Client: A proline juts from a loop between two strands of the target, a DUF6898 domain-containing protein from Alphaproteobacteria. What does a nanobody need to bind around it?

The target sequence is: MATRGDDGVIFEFVSIGAYVKVSAIDPVTGVEASIVGDPLSGEMTLRRTALRKLQFVLDKKKGGRP

The starting nanobody is: QLQLVESGGGLVQPGGSLRLSCEASGFTDTSAYWAWYRQAPGKQRELVAFIYSTGSEYYADSVKGRFTISRDNAKNTVYLQMNSLRPEDTAIYYCAKFVKGGFGYRRIYWGKGTPVTVSS

Folding the sequences together gives this model.
């Protein structure tokens, strides 16, 4: 199931056995990051974790360290 | 030559339906993300619907329950079924294809747009 989070980021949740893969994509730039998490952590926690990873990748591409 | 060609736009009355199509040619990938965007006069382009390579779908709140994104990988085509159309859905609709570029990045290709007008 894909949903939209903060500032237009698209999230996808995919069940993988006992875990969930959460993918976040910035539809403006095409940058994508994914995490694997425990579904019991809750949707908002999983979104924030995936968003943090996406923001780290976005910051690296804009001029952070290589 | 990579090309996205939208079709199916037009003039429709409020409450009516349209089905947009977007056919991609020249692409060799089989696992791409697709999206529909729209831009109304005087407004910024906005994401309407998005479909992941896995088939997961996203919809803007303004269109949930009325619009459906779908795809046919064999035809390299994405569709937008638009039901219960409202005047505020009037816009130029753009197809976009997100193709793997590498290193956590996808290159975005845009169609030229197909106009949709919802008016009495």
């Amino acid at each position: 199931m894909a949903t939209r989070g903060d500032d237009g980021v698209i999230f996808e949740f995919v069940s993988i056995g006992a875990y969930v893969k959460v993918s976040a994509i910035d539809p403006v730039t095409g940058v994508e990051a994914s995490i694997v998490g425990d579904p019991l952590s809750g949707e908002m926690t999983l979104r924030r974790t995936a968003l943090r990873k996406l923001q780290f990748v976005l910051d690296k591409k804009k001029g952070g360290r290589p | 030559q990579l090309q996205l060609v939208e079709s199916g736009g037009g003039l429709v009355q409020p409450g009516g339906s349209l089905r947009l199509s977007c056919e991609a040619s020249g692409f060799t990938d089989t696992s791409a993300y697709w999206a529909w965007y729209r831009q109304a006069p005087g407004k910024q382009r906005e994401l309407v619907a998005f479909i992941y390579s896995t088939g997961s779908e996203y919809y803007a709140d303004s269109v949930k329950g009325r619009f459906t994104i779908s795809r046919d990988n064999a035809k390299n085509t994405v569709y937008l079924q638009m039901n219960s159309l409202r005047p505020e859905d009037t816009a130029i609709y753009y197809c976009a294809k997100f193709v793997k570029g590498g290193f956590g990045y996808r290159r975005i290709y845009w169609g030229k747009g197909t106009p949709v007008t919802v008016s009495s």

Consultant: Every structure and binding outcome here is a computed prediction, not a measurement. Numbering runs sequentially along each chain, with no antibody scheme. Each trial is compared with the current lead, initially the starting nanobody, which has no reliable placement on the target.

Client: Take Y to T at binder position 33, in CDR1. Which way does binding move?

Consultant: The tyrosine's contacts are unknown. Predicted binding deteriorates. The variant cannot be placed reliably either, so losing the ring and its reach is only a possible cause.

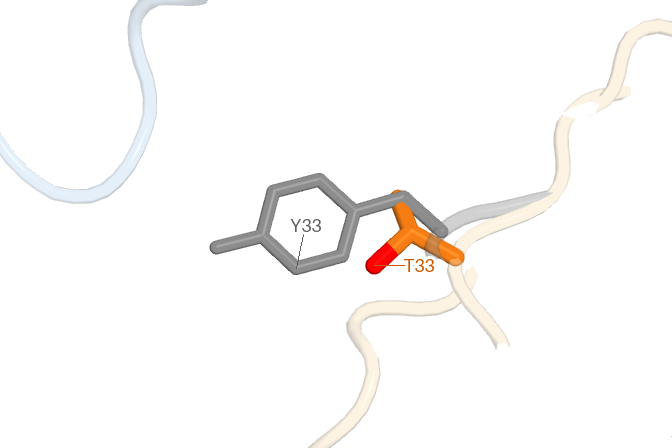
Y to T at position 33, with the old binder laid onto the new pose, the old side chain gray and the new orange; target residues, blue in close-ups, are too distant to appear. Only one of the repeated predictions is pictured each time, with dashes for its possible hydrogen bonds; only those that persist from model to model count as bonds in the text.

Client: Would the nanobody bind better or worse after Y to R at position 52, in CDR2?

Consultant: Worse, the prediction says. Neither residue has dependable contacts, though a long, positively charged side chain may be unwelcome here.

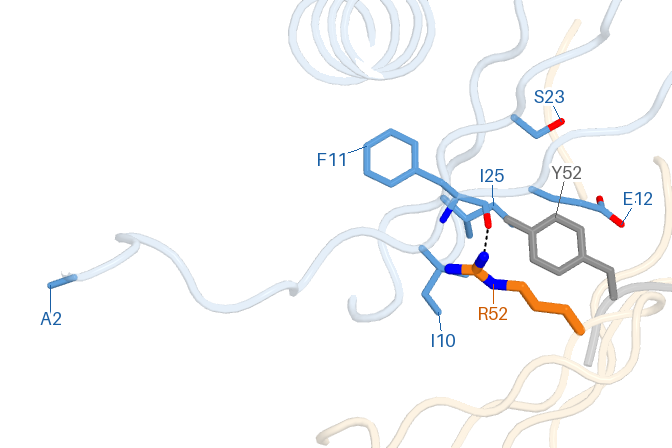
Y to R at position 52, with target A2, I10, F11, E12, S23 and I25.

Client: A quick check on Y to K at position 33: gain, loss, or wash?

Consultant: A predicted loss, with the placement still uncertain. Lysine has the reach that threonine lacks, so length alone seems unable to replace tyrosine.

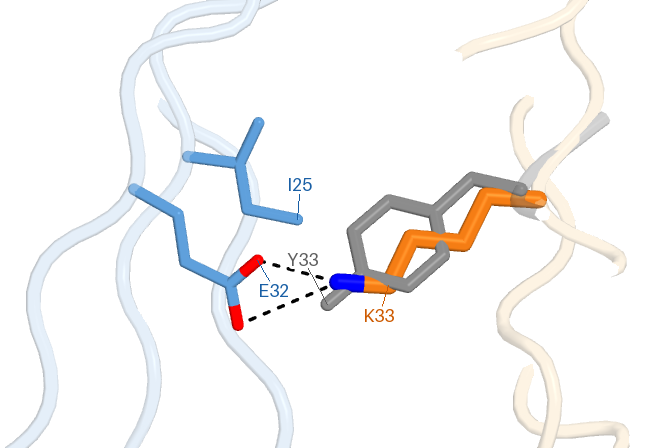
Y to K at position 33, with target I25 and E32.

Client: S to R at position 56, in CDR2: keep or toss?

Consultant: Toss; modelled binding worsens. Arginine adds both bulk and charge, and without a trustworthy structure I cannot separate their effects.

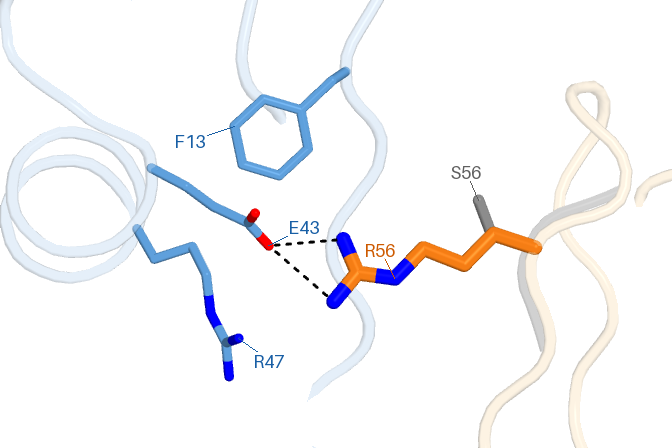
S to R at position 56, the old binder laid onto the new pose, with target F13, E43 and R47.

Client: Which direction for F to L at position 98, in CDR3?

Consultant: Downward, as computed. The contacts are unresolved, but leucine is also hydrophobic, which suggests that the ring's size or flat shape matters.

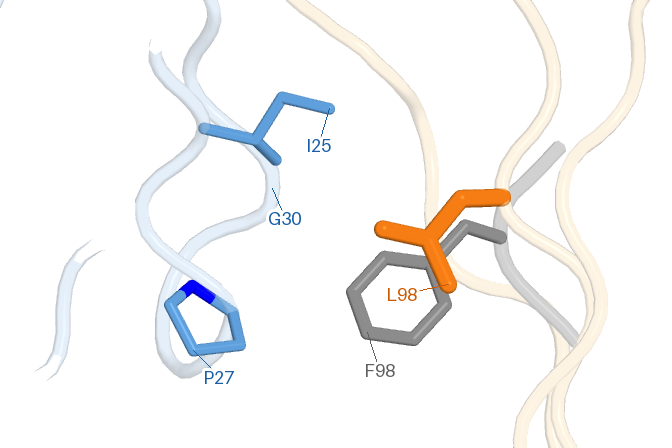
F to L at position 98, with target I25, P27 and G30.

Client: Better or worse after F to M at position 50, in CDR2?

Consultant: It is expected to bind worse. Flexible methionine may be a poor substitute for a rigid ring, although no settled pose supports that reading.

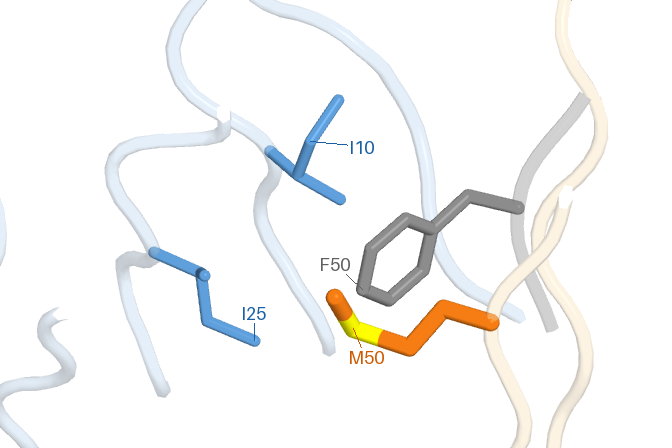
F to M at position 50, with target I10 and I25.

Client: T to I at position 54, also in CDR2: gain, loss, or wash?

Consultant: A loss in the prediction, again without reliable contacts. Isoleucine keeps threonine's branching but is larger and lacks its hydroxyl, so a small polar group may be preferred.

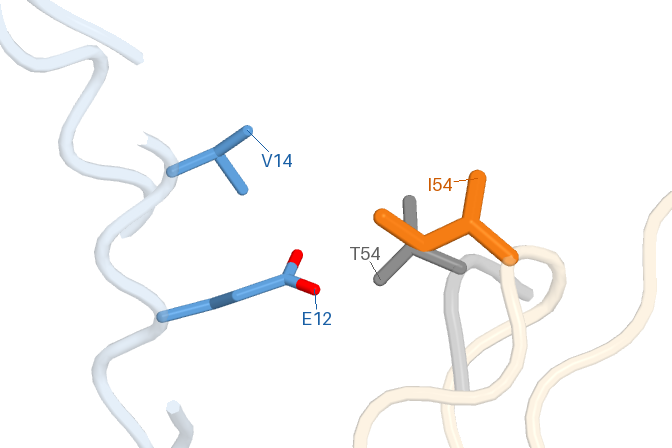
T to I at position 54, with target E12 and V14.

Client: Y to L at both position 33 and CDR2 position 58: keep or toss?

Consultant: Toss; predicted binding weakens. Two aromatic rings disappear together and the pose stays uncertain, so neither substitution can take the blame alone.

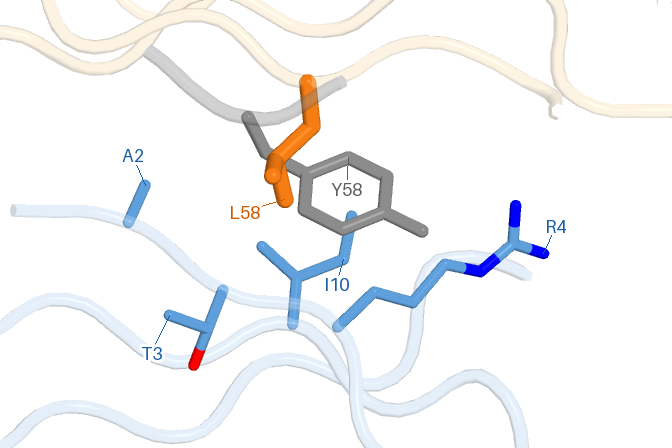
Y to L at position 58, with target A2, T3, R4 and I10.

Client: Does binding shift with Y to A at position 52 plus I to L at position 108, in CDR3?

Consultant: No real change is predicted, and the start remains the current lead. No firm contacts explain this. Tyrosine at 52 may contribute little overall, or the substitutions may offset each other.

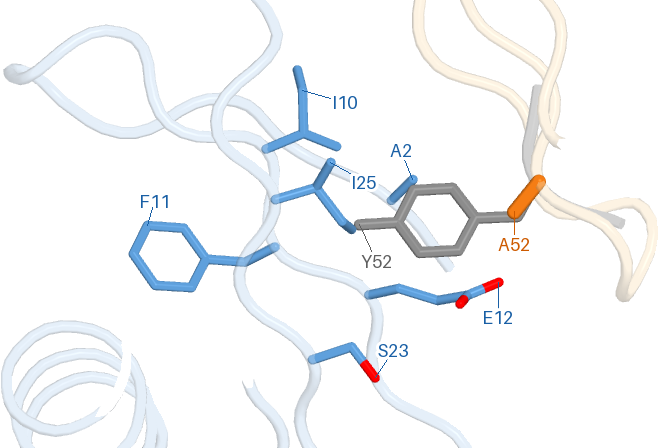
Y to A at position 52, with target A2, I10, F11, E12, S23 and I25.

Client: Would it bind better or worse after Y to E at position 58?

Consultant: Worse, going by the model. The placement is doubtful, but a carboxylate plausibly cannot supply the broad packing surface of a ring.

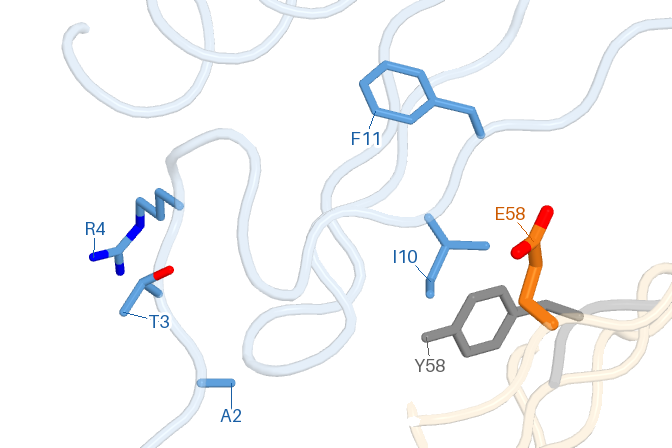
Y to E at position 58, with target A2, T3, R4, I10 and F11.

Client: S to Y at position 56 with Y to F at position 58: gain, loss, or wash?

Consultant: A computed loss. Added bulk at 56 or the missing hydroxyl at 58 could be responsible; there is no dependable structure to decide.

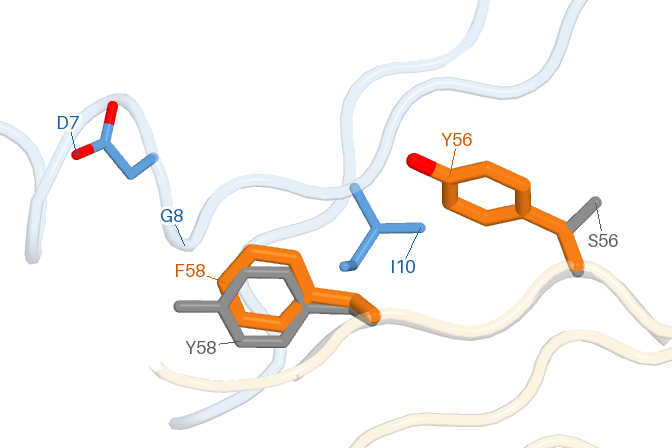
S to Y at position 56 and Y to F at position 58, the old binder laid onto the new pose, with target D7, G8 and I10.

Client: Y to N at position 52: keep or toss?

Consultant: Toss; binding is expected to worsen. Contacts remain unclear, but asparagine joins arginine in suggesting that polarity suits this position poorly.

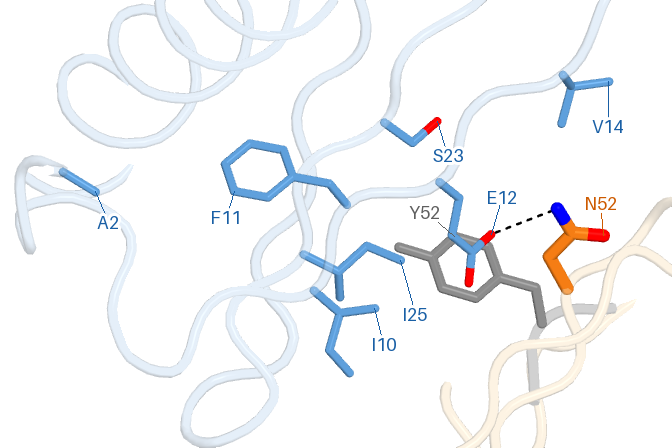
Y to N at position 52, with target A2, I10, F11, E12, V14, S23 and I25.

Client: Which way does Y to F at position 33 take binding?

Consultant: Predicted binding deteriorates. The pose is unsettled, but only the hydroxyl is removed, so that group probably contributes, perhaps through a hydrogen bond.

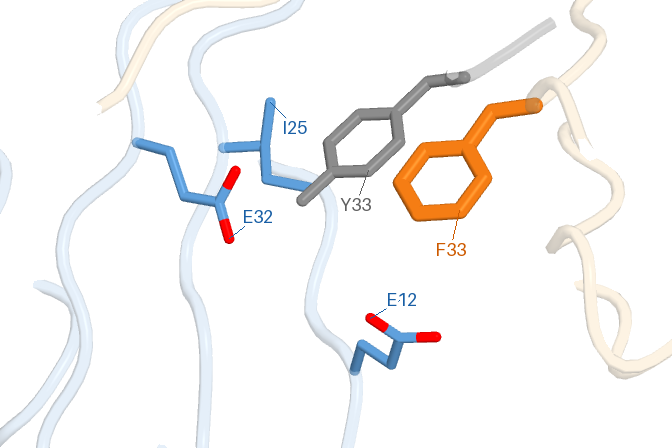
Y to F at position 33, with target E12, I25 and E32.

Client: Better or worse after Y to Q at position 52?

Consultant: Worse, as modelled, with no secure placement. Glutamine carries asparagine's amide on a longer arm, and that chemistry seems unsuitable at either length.

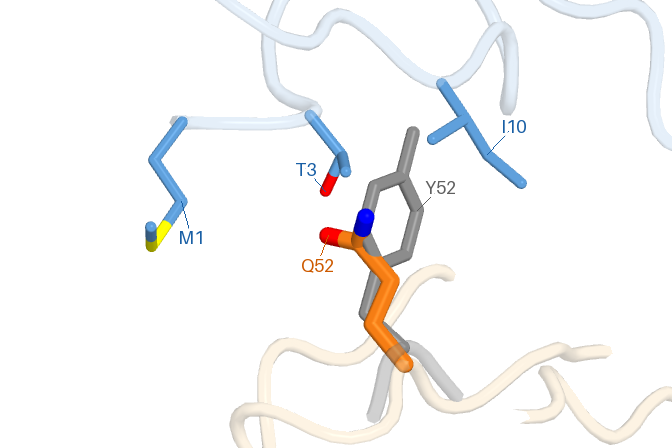
Y to Q at position 52, the old binder laid onto the new pose, with target M1, T3 and I10.

Client: Y to F at position 52: gain, loss, or wash?

Consultant: The tyrosine has no assignable contacts. The substitution is a large predicted gain, and this variant becomes the current lead. The nanobody now has a credible pose, with its F52 nestled against target A2, I10, F11, E12 and I25.

That patch is mostly hydrophobic. Burying a hydroxyl without a hydrogen-bond partner is costly, so tyrosine's hydroxyl may cancel the benefit of its ring. This would fit the poor showing of the polar replacements, and the even result of the variant carrying alanine, which drops both ring and hydroxyl.

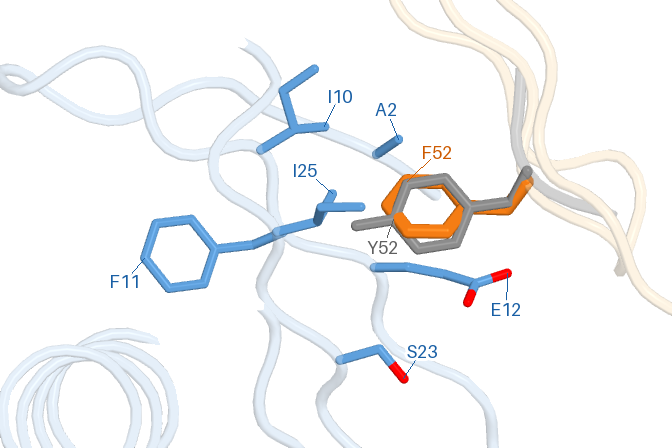
Y to F at position 52, with target A2, I10, F11, E12, S23 and I25.

Client: F to Y at position 98 with G to R at position 101, both in CDR3: keep or toss?

Consultant: In the current lead, F98 rests against target I25, P27 and G30, while G101 makes no lasting contact. Keep; predicted binding improves, and both substitutions join the current lead.

Binder Y98 still meets target I25 and P27, gives up G30, and hydrogen-bonds to the backbone of P27. Here a hydroxyl finds a partner, which may explain the gain. Binder R101 has no persistent contact, but the pair is not separated, so its contribution remains open.

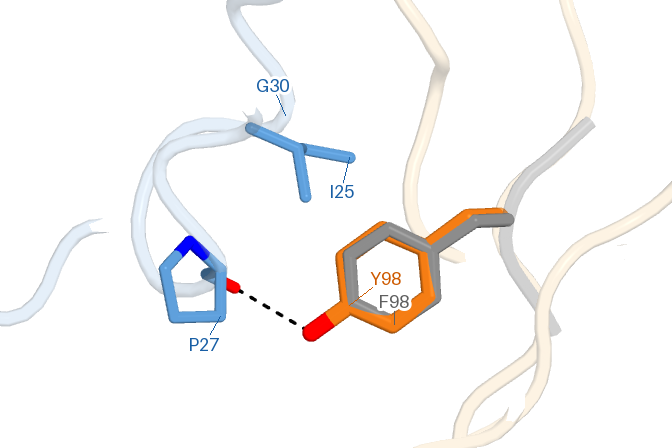
F to Y at position 98, with target I25, P27 and G30.

Client: Which direction for F to Y at position 50 with G to M at position 104, in CDR3?

Consultant: Binder F50 lies against target I10, I25 and P27, and binder G104 shares a backbone-to-backbone hydrogen bond with target E32. Predicted binding deteriorates sharply, and the reliable pose is lost. A hydroxyl may be intruding on the hydrophobic patch, or methionine may disturb a backbone arrangement that glycine allows. Either or both could matter.

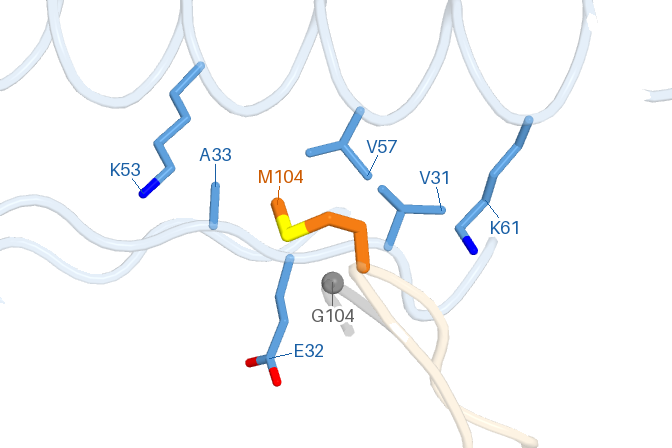
G to M at position 104, the variant laid onto the earlier design's pose, with target V31, E32, A33, K53, V57 and K61.

Client: Better or worse after S to D at position 56 and Y to V at position 98?

Consultant: Binder S56 touches target E12 and hydrogen-bonds to it and to the backbone of M1; binder Y98 engages target I25 and P27. The pair is predicted to bind far worse, and cannot be placed with confidence. Aspartate may repel target E12, while valine lacks the ring and hydroxyl that reach P27. Their shares of the damage are unknown.

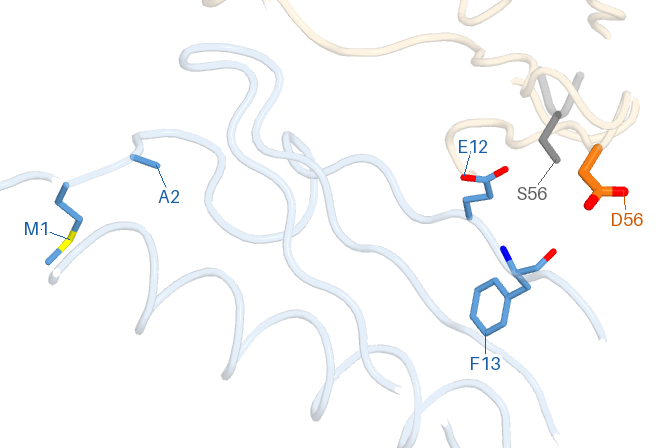
S to D at position 56, with target M1, A2, E12 and F13.

Client: R to S at position 106, in CDR3: gain, loss, or wash?

Consultant: Binder R106 lies along target E32, forms a salt bridge with it, and pairs backbones with target G30. The result is a large predicted loss.

Serine keeps the backbone hydrogen bond and touches G30, but loses E32. Elsewhere, binder Y33 gains packing against target E32 and binder Y98 against target G30, while binder F52 loses target F11. The new packing apparently cannot make up for the missing salt bridge.

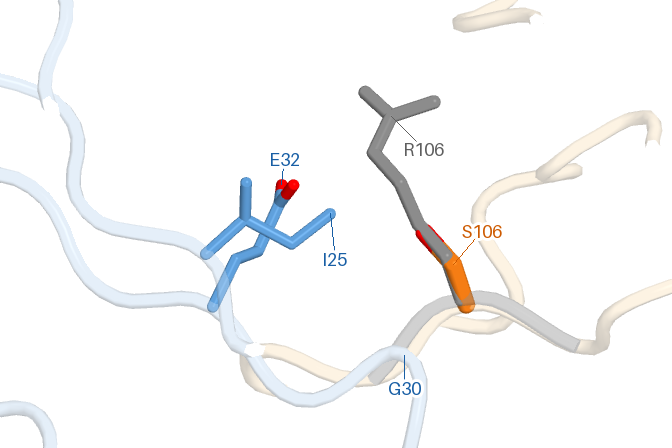
R to S at position 106, with target I25, G30 and E32.

Client: Which design comes out best overall?

Consultant: The one carrying Y to F at position 52, F to Y at position 98 and G to R at position 101. It is predicted to bind far better than the start, with a confidently modelled interface.

Its sequence is: QLQLVESGGGLVQPGGSLRLSCEASGFTDTSAYWAWYRQAPGKQRELVAFIFSTGSEYYADSVKGRFTISRDNAKNTVYLQMNSLRPEDTAIYYCAKYVKRGFGYRRIYWGKGTPVTVSS

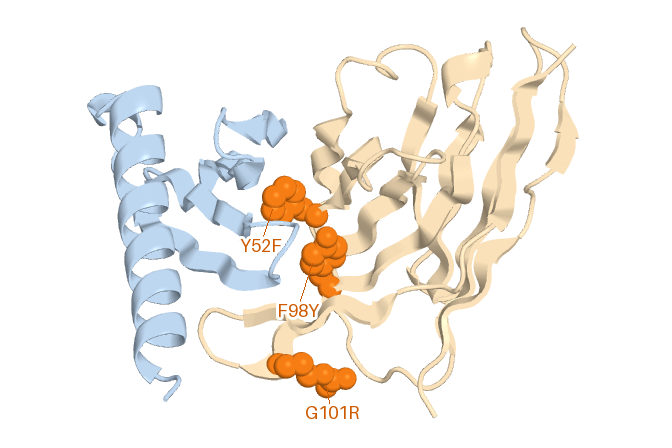
The whole final complex, with the target pale blue, the binder pale orange and side chains that differ from the start as orange spheres.

Client: So what does this target want from a binder?

Consultant: The predictions favor aromatic cover over target I10, I25 and P27, supplied by binder F50 and F52, with the clearest evidence at 52. Tyrosine suits places where it can also hydrogen-bond: binder Y33 to target E32, and binder Y98 to the backbone of target P27. Binder Y58 extends the packing across target T3, R4 and I10. Framework Y37 and L47 also meet target P27, though no trial varies them.

Around that core, they favor matching the target's glutamates. Small hydroxyl-bearing T54 and S56 on the binder bond to target E12, while binder K100 and R106 form salt bridges with target E32. The backbones of binder G104 and R106 pair with the target's strand at E32 and G30.

The predictions argue against polar groups at binder position 52, losing the rings at 33, 50, 58 or 98, dropping the hydroxyl at 33 or 54, bulk at 56, and removing the positive charge at 106. A hydroxyl at 50, an acid at 56 and a large side chain at 104 also look risky, though that evidence comes only from paired substitutions.